Designing an antibody Fv against a Bradyrhizobium aminotransferase class I/II-fold pyridoxal phosphate-dependent enzyme

Target sequence: MLTGDQSFVGETVATYRARRDRTLARINAIPGLSCRPPDGAFYLYVNCAGLIGRMTLAGTRLESDSDVVMHLLEAAGVAVVQGTAYGLSPFFRASIATSQSALDEGTDRIARAVAELR

Starting heavy (HC) and light (LC) chains, each numbered sequentially: VH: EVQLVESGGGVVQPGGSLRLSCAASGFDFSEYSMSWIRQAPGKGLEWVSGITALGSLKYYRDSVKGRFTISRDNSRKTLYLQMNSLRAEDTAVYYCARVDNGPDLLDTLDYWGQGTTVTVSS VL: DIVMTQTPLSLPVTPGEPASISCRSNQDLVGYKDNVFLEWYLQKPGQSPRLLIYKASKRFSGVPDRFSGSGAGTDFTLRISRVEAEDVGVYYCMQNLQVPFTFGQGTKVDIK

The two are predicted to dock like this:
């Protein structure tokens, strides 16, 4: 019975909470991004208003969260969902339902992509 | 200690090809963007091309677009420049440089190799 | 492309004396949050270039404090307060606001 192994369930929940908290802190350390603690365990809703109006090295101005999402995909290889797609602008949604090493790499890539902006 | 060592230079006829390599050691290569800079004999410095840490974006000066291809192999800690359709004006010493884009450094060219010489002559 | 213009192109100096190099851009080098995308490099005879100054005024690690940078917008200065024999070489400014990154023509500093 799945309810009979509560030590396994407790470890899984604690693992997702630890991933959430660490990733949240790392996102909030990136200039131009901010994120409130989410109600759920599997997504961060990241405010990217601080990136709107900045320029890529190639001269493209970021004018929307869709432009931010495209930049993260092109510069960092990170796929996130633009807030315009779910009615919340200027935000993007990032999944935290993966390993801590994948989250750390993803947030490092986001930080580097943001650091390219002028 | 950060080290960058270029190789692959040589003498080639116009229209020919060369592939430059830059072997990196002493730092986590996959964390840094890289650039190629060249210097023609008796002339100043000229930025040629750049590539992001994971190779996702590549940039070129206009005079080499379509002829040169920058690439990297992070598992081998090596940067490359494939140079095709070479012209006399591509004659130069070619340097690789590490780009440090940490929070304070704003994409500085903080370490340079010693250079490799490319000569394009008929 | 952003054009970087250095003056003078040749600067003979006597050791112990100050030296000053000007660099001008044809457009503003200030980006987001007033970051300044201007750098100075030194190429000593027979050597690769090395970074001296970034953000127009910040010395890179290991650069002696006799080197200082100043300026904003489009007009920048590198100053050497007391030139030493080891400071000979060609000095370049570079903008890294946008690609292609571009250098000034270089200023050759020689001992007179």
């Amino acid at each position: 019975m799945l309810t009979g192994d509560q030590s396994f369930v407790g470890e899984t929940v604690a693992t997702y909470r630890a991933r959430r908290d660490r990733t949240l802190a790392r996102i909030n350390a990136i200039p131009g991004l901010s994120c409130r603690p989410p109600d759920g365990a599997f997504y961060l809703y990241v405010n990217c208003a601080g990136l709107i109006g900045r320029m890529t090295l190639a001269g493209t101005r970021l004018e929307s969260d869709s432009d931010v999402v495209m930049h993260l995909l092109e510069a960092a290889g990170v796929a996130v969902v633009q807030g315009t797609a779910y009615g919340l602008s200027p935000f993007f949604r990032a999944s935290i339902a993966t390993s801590q090493s994948a989250l750390d790499e993803g947030t490092d890539r986001i930080a580097r992509a943001v650091a390219e902006l002028r | 200690e950060v080290q960058l060592v270029e190789s692959g230079g040589g003498v080639v006829q116009p229209g020919g090809s060369l592939r430059l390599s830059c072997a990196a050691s002493g730092f986590d290569f996959s964390e840094y963007s890289m650039s190629w800079i060249r210097q023609a004999p008796g002339k100043g410095l000229e930025w040629v091309s750049g590539i992001t840490a994971l190779g996702s974006l590549k940039y070129y000066r206009d005079s080499v677009k379509g002829r040169f291809t920058i690439s990297r192999d992070n598992s081998r800690k090596t940067l490359y420049l494939q140079m095709n359709s070479l012209r006399a004006e591509d004659t130069a010493v070619y340097y690789c440089a590490r780009v440090d884009n940490g929070p304070d450094l704003l994409d500085t060219l903080d370490y340079w190799g010693q250079g490799t010489t490319v000569t394009v002559s008929s | 492309d952003i054009v970087m213009t250095q003056t003078p192109l040749s600067l003979p100096v006597t050791p112990g004396e100050p030296a000053s190099i000007s660099c001008r851009s044809n457009q503003d080098l200030v980006g987001y949050k007033d970051n300044v995308f201007l750098e100075w490099y030194l190429q000593k005879p027979g050597q690769s270039p090395r970074l001296l100054i970034y953000k127009a005024s910040k010395r890179f690690s290991g650069v002696p404090d006799r080197f200082s940078g100043s300026g904003a917008g489009t007009d920048f200065t590198l100053r050497i307060s007391r030139v030493e024999a080891e400071d000979v070489g060609v000095y370049y400014c570079m903008q890294n606001l946008q690609v292609p990154f571009t250098f000034g023509q270089g200023t050759k500093v020689d001992i007179k």

All structures and binding effects described here come from computation rather than measurement.

1. Once LC Tyr32Arg is introduced, the predicted interaction with the target weakens. In the starting design, this CDR-L1 tyrosine hydrogen-bonds to the backbone of target Gly50, rests against target Arg54 and shares a backbone-to-backbone hydrogen bond with target Arg118. The mutant cannot be placed reliably, so its contacts are unknown. Trading an aromatic ring for a positive charge near two arginines is a plausible cost. The starting sequence remains the working design.

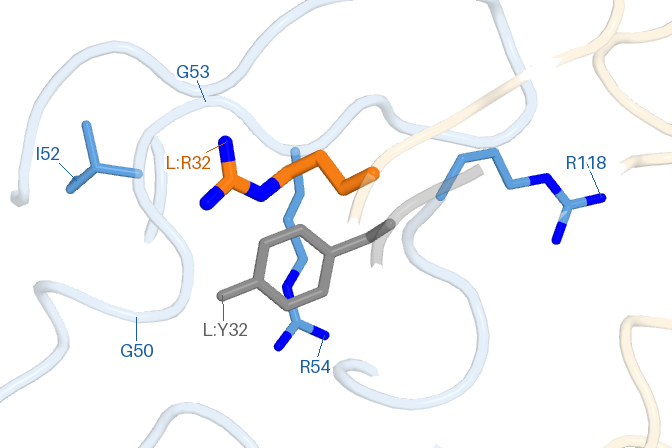
LC Tyr32Arg near target Gly50, Arg54 and Arg118, with the old side chain in gray, the new one in orange and target residues in blue. Here and below, any dashes link polar atoms that lie close in one sampled model; the discussion ignores those that don't recur across predictions.

2. If the binder undergoes HC Glu31Arg and LC Val99Gly, its complex is expected to form less readily. HC Glu31, in CDR-H1, makes a salt bridge with target Arg112, while LC Val99, in CDR-L3, meets target Leu57 through both packing and a backbone hydrogen bond. The mutant's position on the target is uncertain. Either the charge reversal or the loss of a hydrophobic side chain could be responsible, and neither substitution is kept.

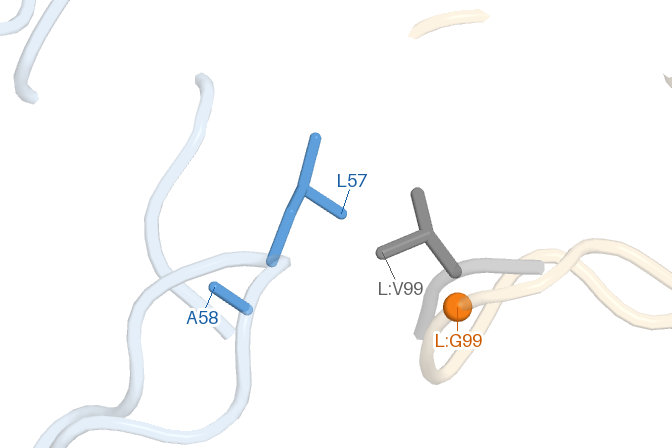
LC Val99Gly beside target Leu57 and Ala58, with the mutant laid onto the earlier design's pose.

3. With LC Phe37Val, predicted binding comes out weaker than for the working design. This CDR-L1 phenylalanine lies against target Arg118, and aromatic rings generally make good partners for arginine's long chain and flat, charged tip. No dependable binding geometry emerges for the mutant. Valine is hydrophobic too, but probably too short to replace the ring, so phenylalanine stays.

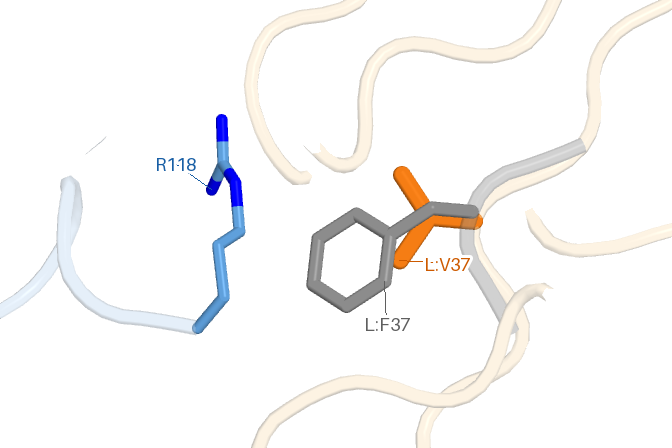
LC Phe37Val and target Arg118, with the mutant superimposed on the earlier design's pose.

4. The LC Phe37Glu mutant is compared with the working design, and its predicted binding is judged worse. Glutamate could in principle pair with target Arg118, but the model settles on no trustworthy arrangement that would show this. The ring's broad surface seems to be worth more here than an opposite charge, and the substitution is dropped.

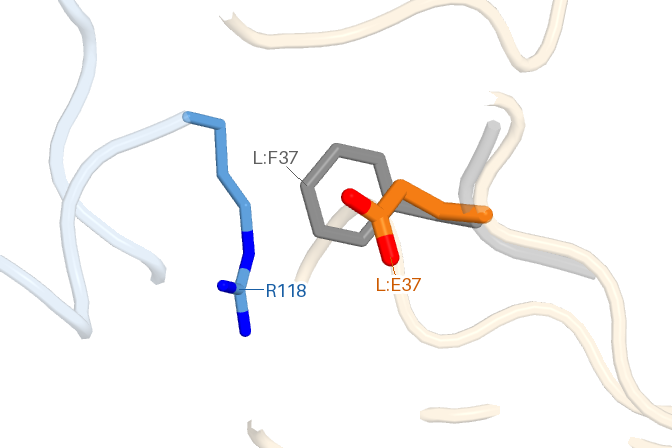
LC Phe37Glu and target Arg118, with the mutant placed in the earlier design's pose.

5. For the binder carrying HC Gly55Leu, the modelled association is favored over the working design. The glycine in CDR-H2 has no consistent target contact, whereas leucine covers the helical target residues Ala75 and Ala76. Elsewhere, HC Leu54 reaches target Ala76, LC Leu97 reaches target Met55, and LC Gln98 reaches target Gly59. The added packing apparently outweighs the loss of hydrogen bonds from HC Ser56 to target Ala75 and from LC Tyr32 to target Gly50, along with looser contact between HC Leu57 and target Glu74. This mutant becomes the working design.

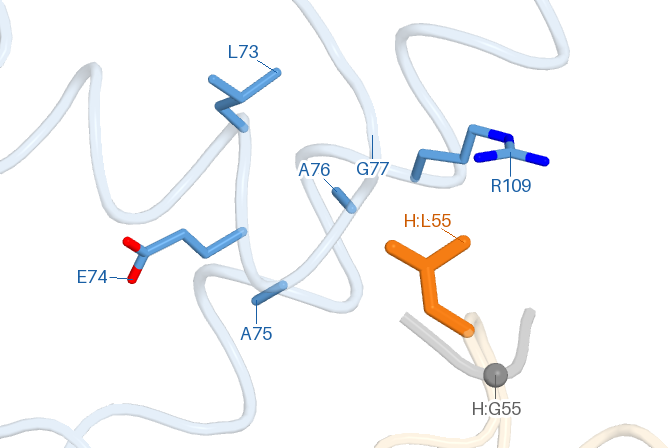
HC Gly55Leu beside target Leu73 through Gly77 and Arg109.

6. Here LC Phe37Asn is examined, and predicted binding is greatly diminished by it. The ring that lies against target Arg118 gives way to a short polar amide, and the mutant has no well-defined placement. As with valine and glutamate, losing the aromatic surface is the likely problem, although the contacts cannot say why this loss is larger. The working design is unchanged.

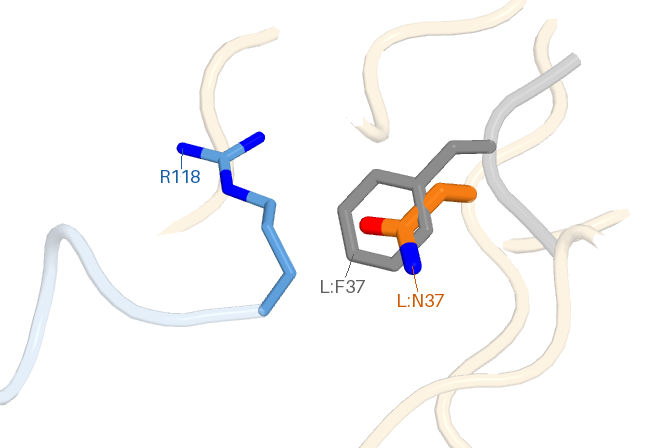
LC Phe37Asn next to target Arg118.

7. Once HC Leu57Asn is introduced, the computed interaction strengthens substantially. In the working design, this CDR-H2 leucine only grazes target Glu74 and Ala75. Asparagine instead hydrogen-bonds to the backbone of Glu74, and LC Val99 regains packing against target Leu57. An amide that satisfies an exposed backbone group plausibly contributes more than a hydrophobic side chain with little to cover. The substitution is carried forward.

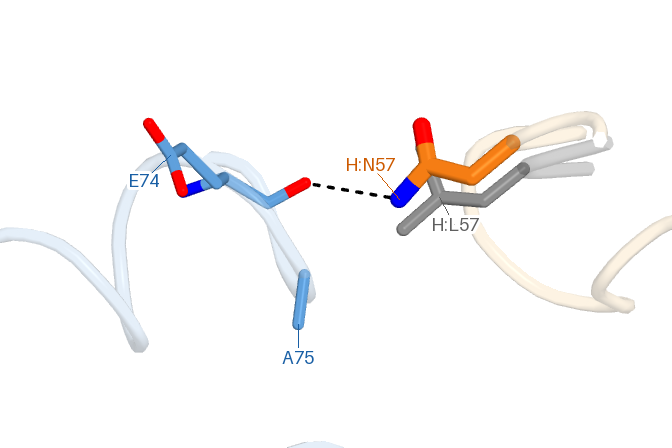
HC Leu57Asn next to target Glu74 and Ala75.

8. If the updated working design undergoes LC Tyr32Arg, its complex is predicted to form less readily. Arginine keeps the tyrosine's packing against target Arg54 and its backbone hydrogen bond with target Arg118. It adds a hydrogen bond to the backbone of target Ile52, while HC Asn101 gains one to the backbone of target Ala115. However, it also brings a positive charge close to Arg54, and that repulsion may offset the gains. Tyrosine is retained.

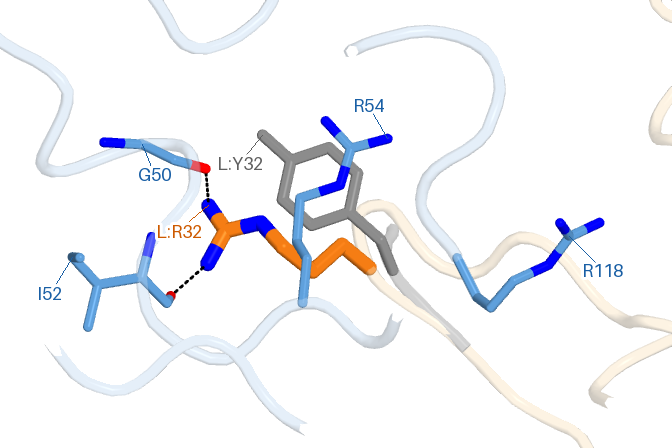
LC Tyr32Arg among target Gly50, Ile52, Arg54 and Arg118.

9. With LC Phe37Trp and LC Gln98Ile, modelled binding comes out stronger than for the working design. Tryptophan preserves the aromatic contact with target Arg118 using a larger ring system. In CDR-L3, glutamine touches only target Gly59, whereas isoleucine also engages the hydrophobic Met55 and Leu57. The backbone hydrogen bond from LC Asn96 to target Arg118 is lost. Both substitutions make chemical sense, but neither can be credited alone, and they enter the working design together.

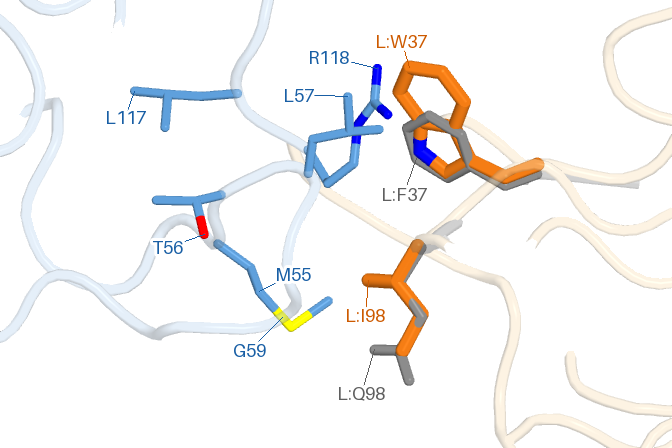
LC Gln98Ile and LC Phe37Trp with target Met55, Leu57, Gly59 and Arg118.

10. The HC Tyr59Pro mutant is set against the working design, and its computed binding is judged much worse. This CDR-H2 tyrosine rests on target Leu57, while proline makes no lasting contact. HC Leu55 also leaves target Ala75 and Ala76, and HC Asn57 loses its hydrogen bond to target Glu74, although HC Ser56 recovers one to the backbone of Ala75. These wider losses suggest that proline, with its restricted backbone and missing amide hydrogen, distorts CDR-H2. It is not adopted.

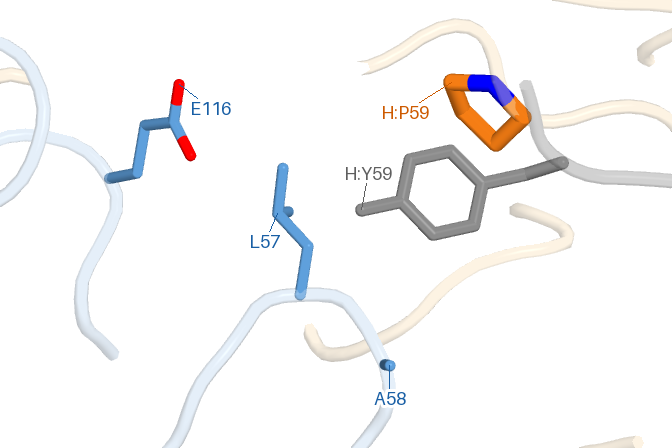
HC Tyr59Pro near target Leu57, Ala58 and Glu116.

11. For the current working design carrying LC Tyr32Arg, the predicted association is about on par with the tyrosine version. Arginine again keeps the contact with target Arg54 and the backbone hydrogen bond with target Arg118, and now it also lies against Arg118. That extra packing may balance the like charge near Arg54, though the contacts do not settle why the penalty fades in this background. With no gain, tyrosine stays.

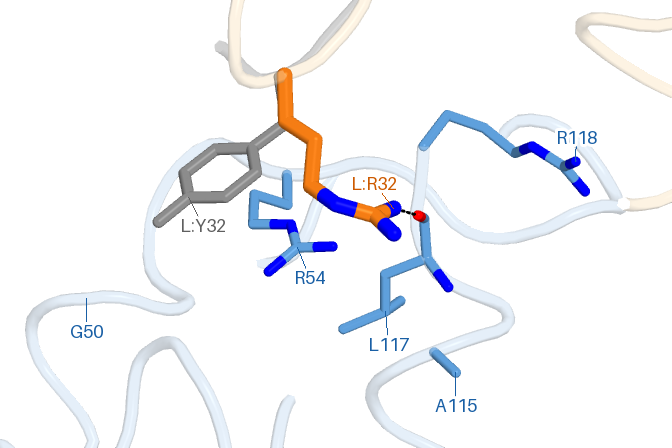
LC Tyr32Arg with target Gly50, Arg54, Ala115 and Arg118.

12. Here HC Leu54Arg is examined, and it diminishes the expected binding. This CDR-H2 leucine touches target Ala76, Arg109 and Arg112, whereas arginine keeps only Arg112 and sets a like charge beside it. The neighbors shift as well: HC Leu55 trades target Ala75 for Arg109 and Arg112, and the HC Asn57 hydrogen bond moves from the backbone of target Glu74 to that of Ala75. Repulsion and the disturbed fit probably both contribute, and leucine is kept.

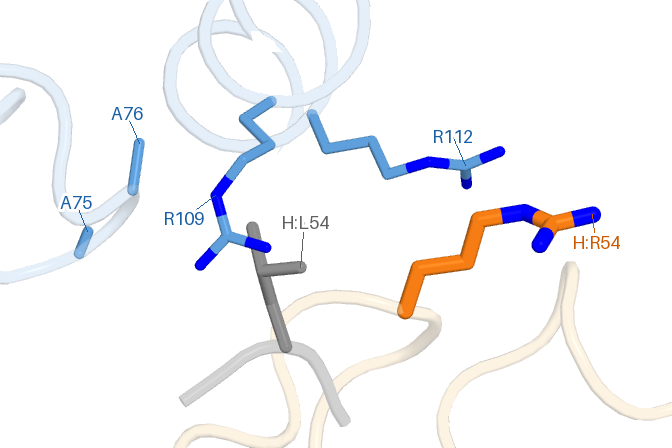
HC Leu54Arg facing target Ala75, Ala76, Arg109 and Arg112.

13. Once HC Glu31Tyr and HC Asn57Asp are introduced, the modelled interaction weakens sharply. Tyrosine touches target Arg112 but cannot reproduce glutamate's salt bridge. Aspartate loses the hydrogen bond to the target Glu74 backbone and only brushes Glu74 and Ala75. Unlike asparagine, it normally has no hydrogen to donate to a backbone carbonyl, and it brings negative charge toward a glutamate. The loss cannot be divided between the two substitutions, and both are discarded.

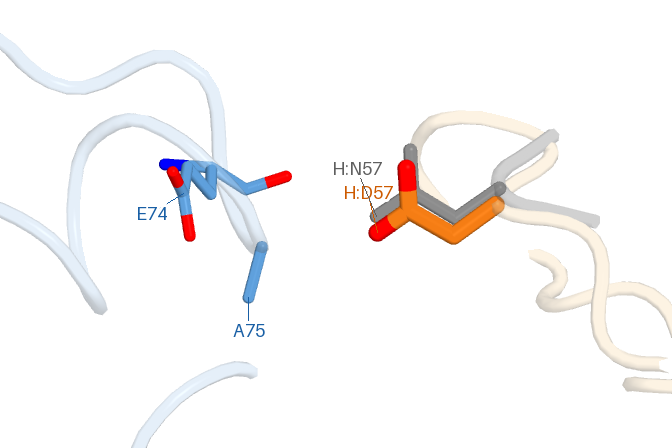
HC Asn57Asp beside target Glu74 and Ala75.

14. If the binder undergoes HC Leu55Thr, its complex is expected to form about as readily. Threonine keeps leucine's contacts with target Ala75 and Ala76, and adds packing against target Glu74 and a hydrogen bond to its backbone. HC Glu31 gains a backbone hydrogen bond to target Arg112, while HC Leu54 loses touch with target Ala76. The polar gains seem to balance the smaller hydrophobic surface, so the working design keeps leucine.

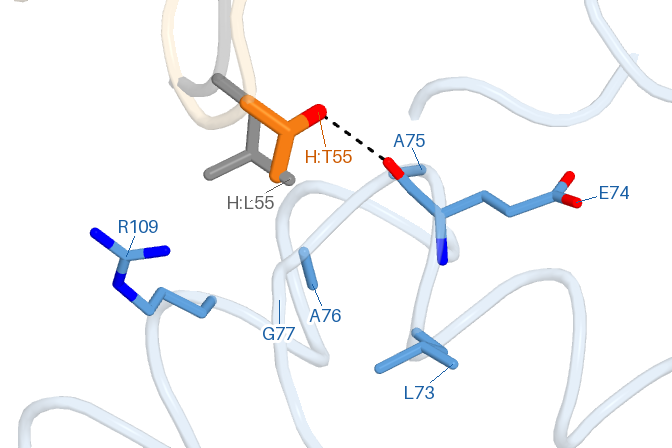
HC Leu55Thr alongside target Leu73 through Gly77 and Arg109.

The best design overall is mutant 9, which carries HC Gly55Leu, HC Leu57Asn, LC Phe37Trp and LC Gln98Ile. It is predicted to bind far better than the starting design, and its interface is modelled with confidence.

Final sequence: VH: EVQLVESGGGVVQPGGSLRLSCAASGFDFSEYSMSWIRQAPGKGLEWVSGITALLSNKYYRDSVKGRFTISRDNSRKTLYLQMNSLRAEDTAVYYCARVDNGPDLLDTLDYWGQGTTVTVSS VL: DIVMTQTPLSLPVTPGEPASISCRSNQDLVGYKDNVWLEWYLQKPGQSPRLLIYKASKRFSGVPDRFSGSGAGTDFTLRISRVEAEDVGVYYCMQNLIVPFTFGQGTKVDIK

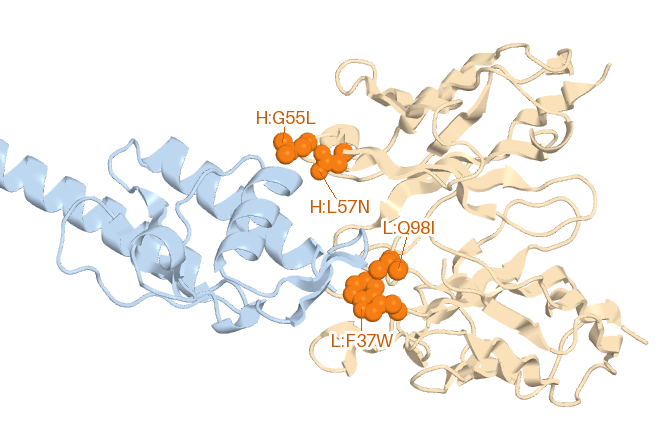
The whole final complex, with the target in pale blue, the binder in pale orange and the side chains that differ from the start as orange spheres.

Along the target's helices, the predictions favor a neutral side chain at HC 55 to cover Ala75 and Ala76, with leucine and threonine serving about equally. They favor asparagine at HC 57 to hydrogen-bond to the target Glu74 backbone, and leucine at HC 54 against target Ala76, Arg109 and Arg112. They also support keeping the salt bridge from HC Glu31 to target Arg112, although that position is never changed alone.

Around target Leu57, the favored design supplies hydrophobic and aromatic surfaces from HC Tyr59 and LC Ile98, Val99 and Phe101. At target Arg118, the predictions favor an aromatic ring at LC 37, accompanied by a salt bridge from HC Asp107 and backbone hydrogen bonds from LC Tyr32 and Leu97. They argue against smaller, nonaromatic residues at LC 37, proline at HC 59, and added positive charge facing the target's arginines, which is harmful at HC 54 and at best neutral at LC 32.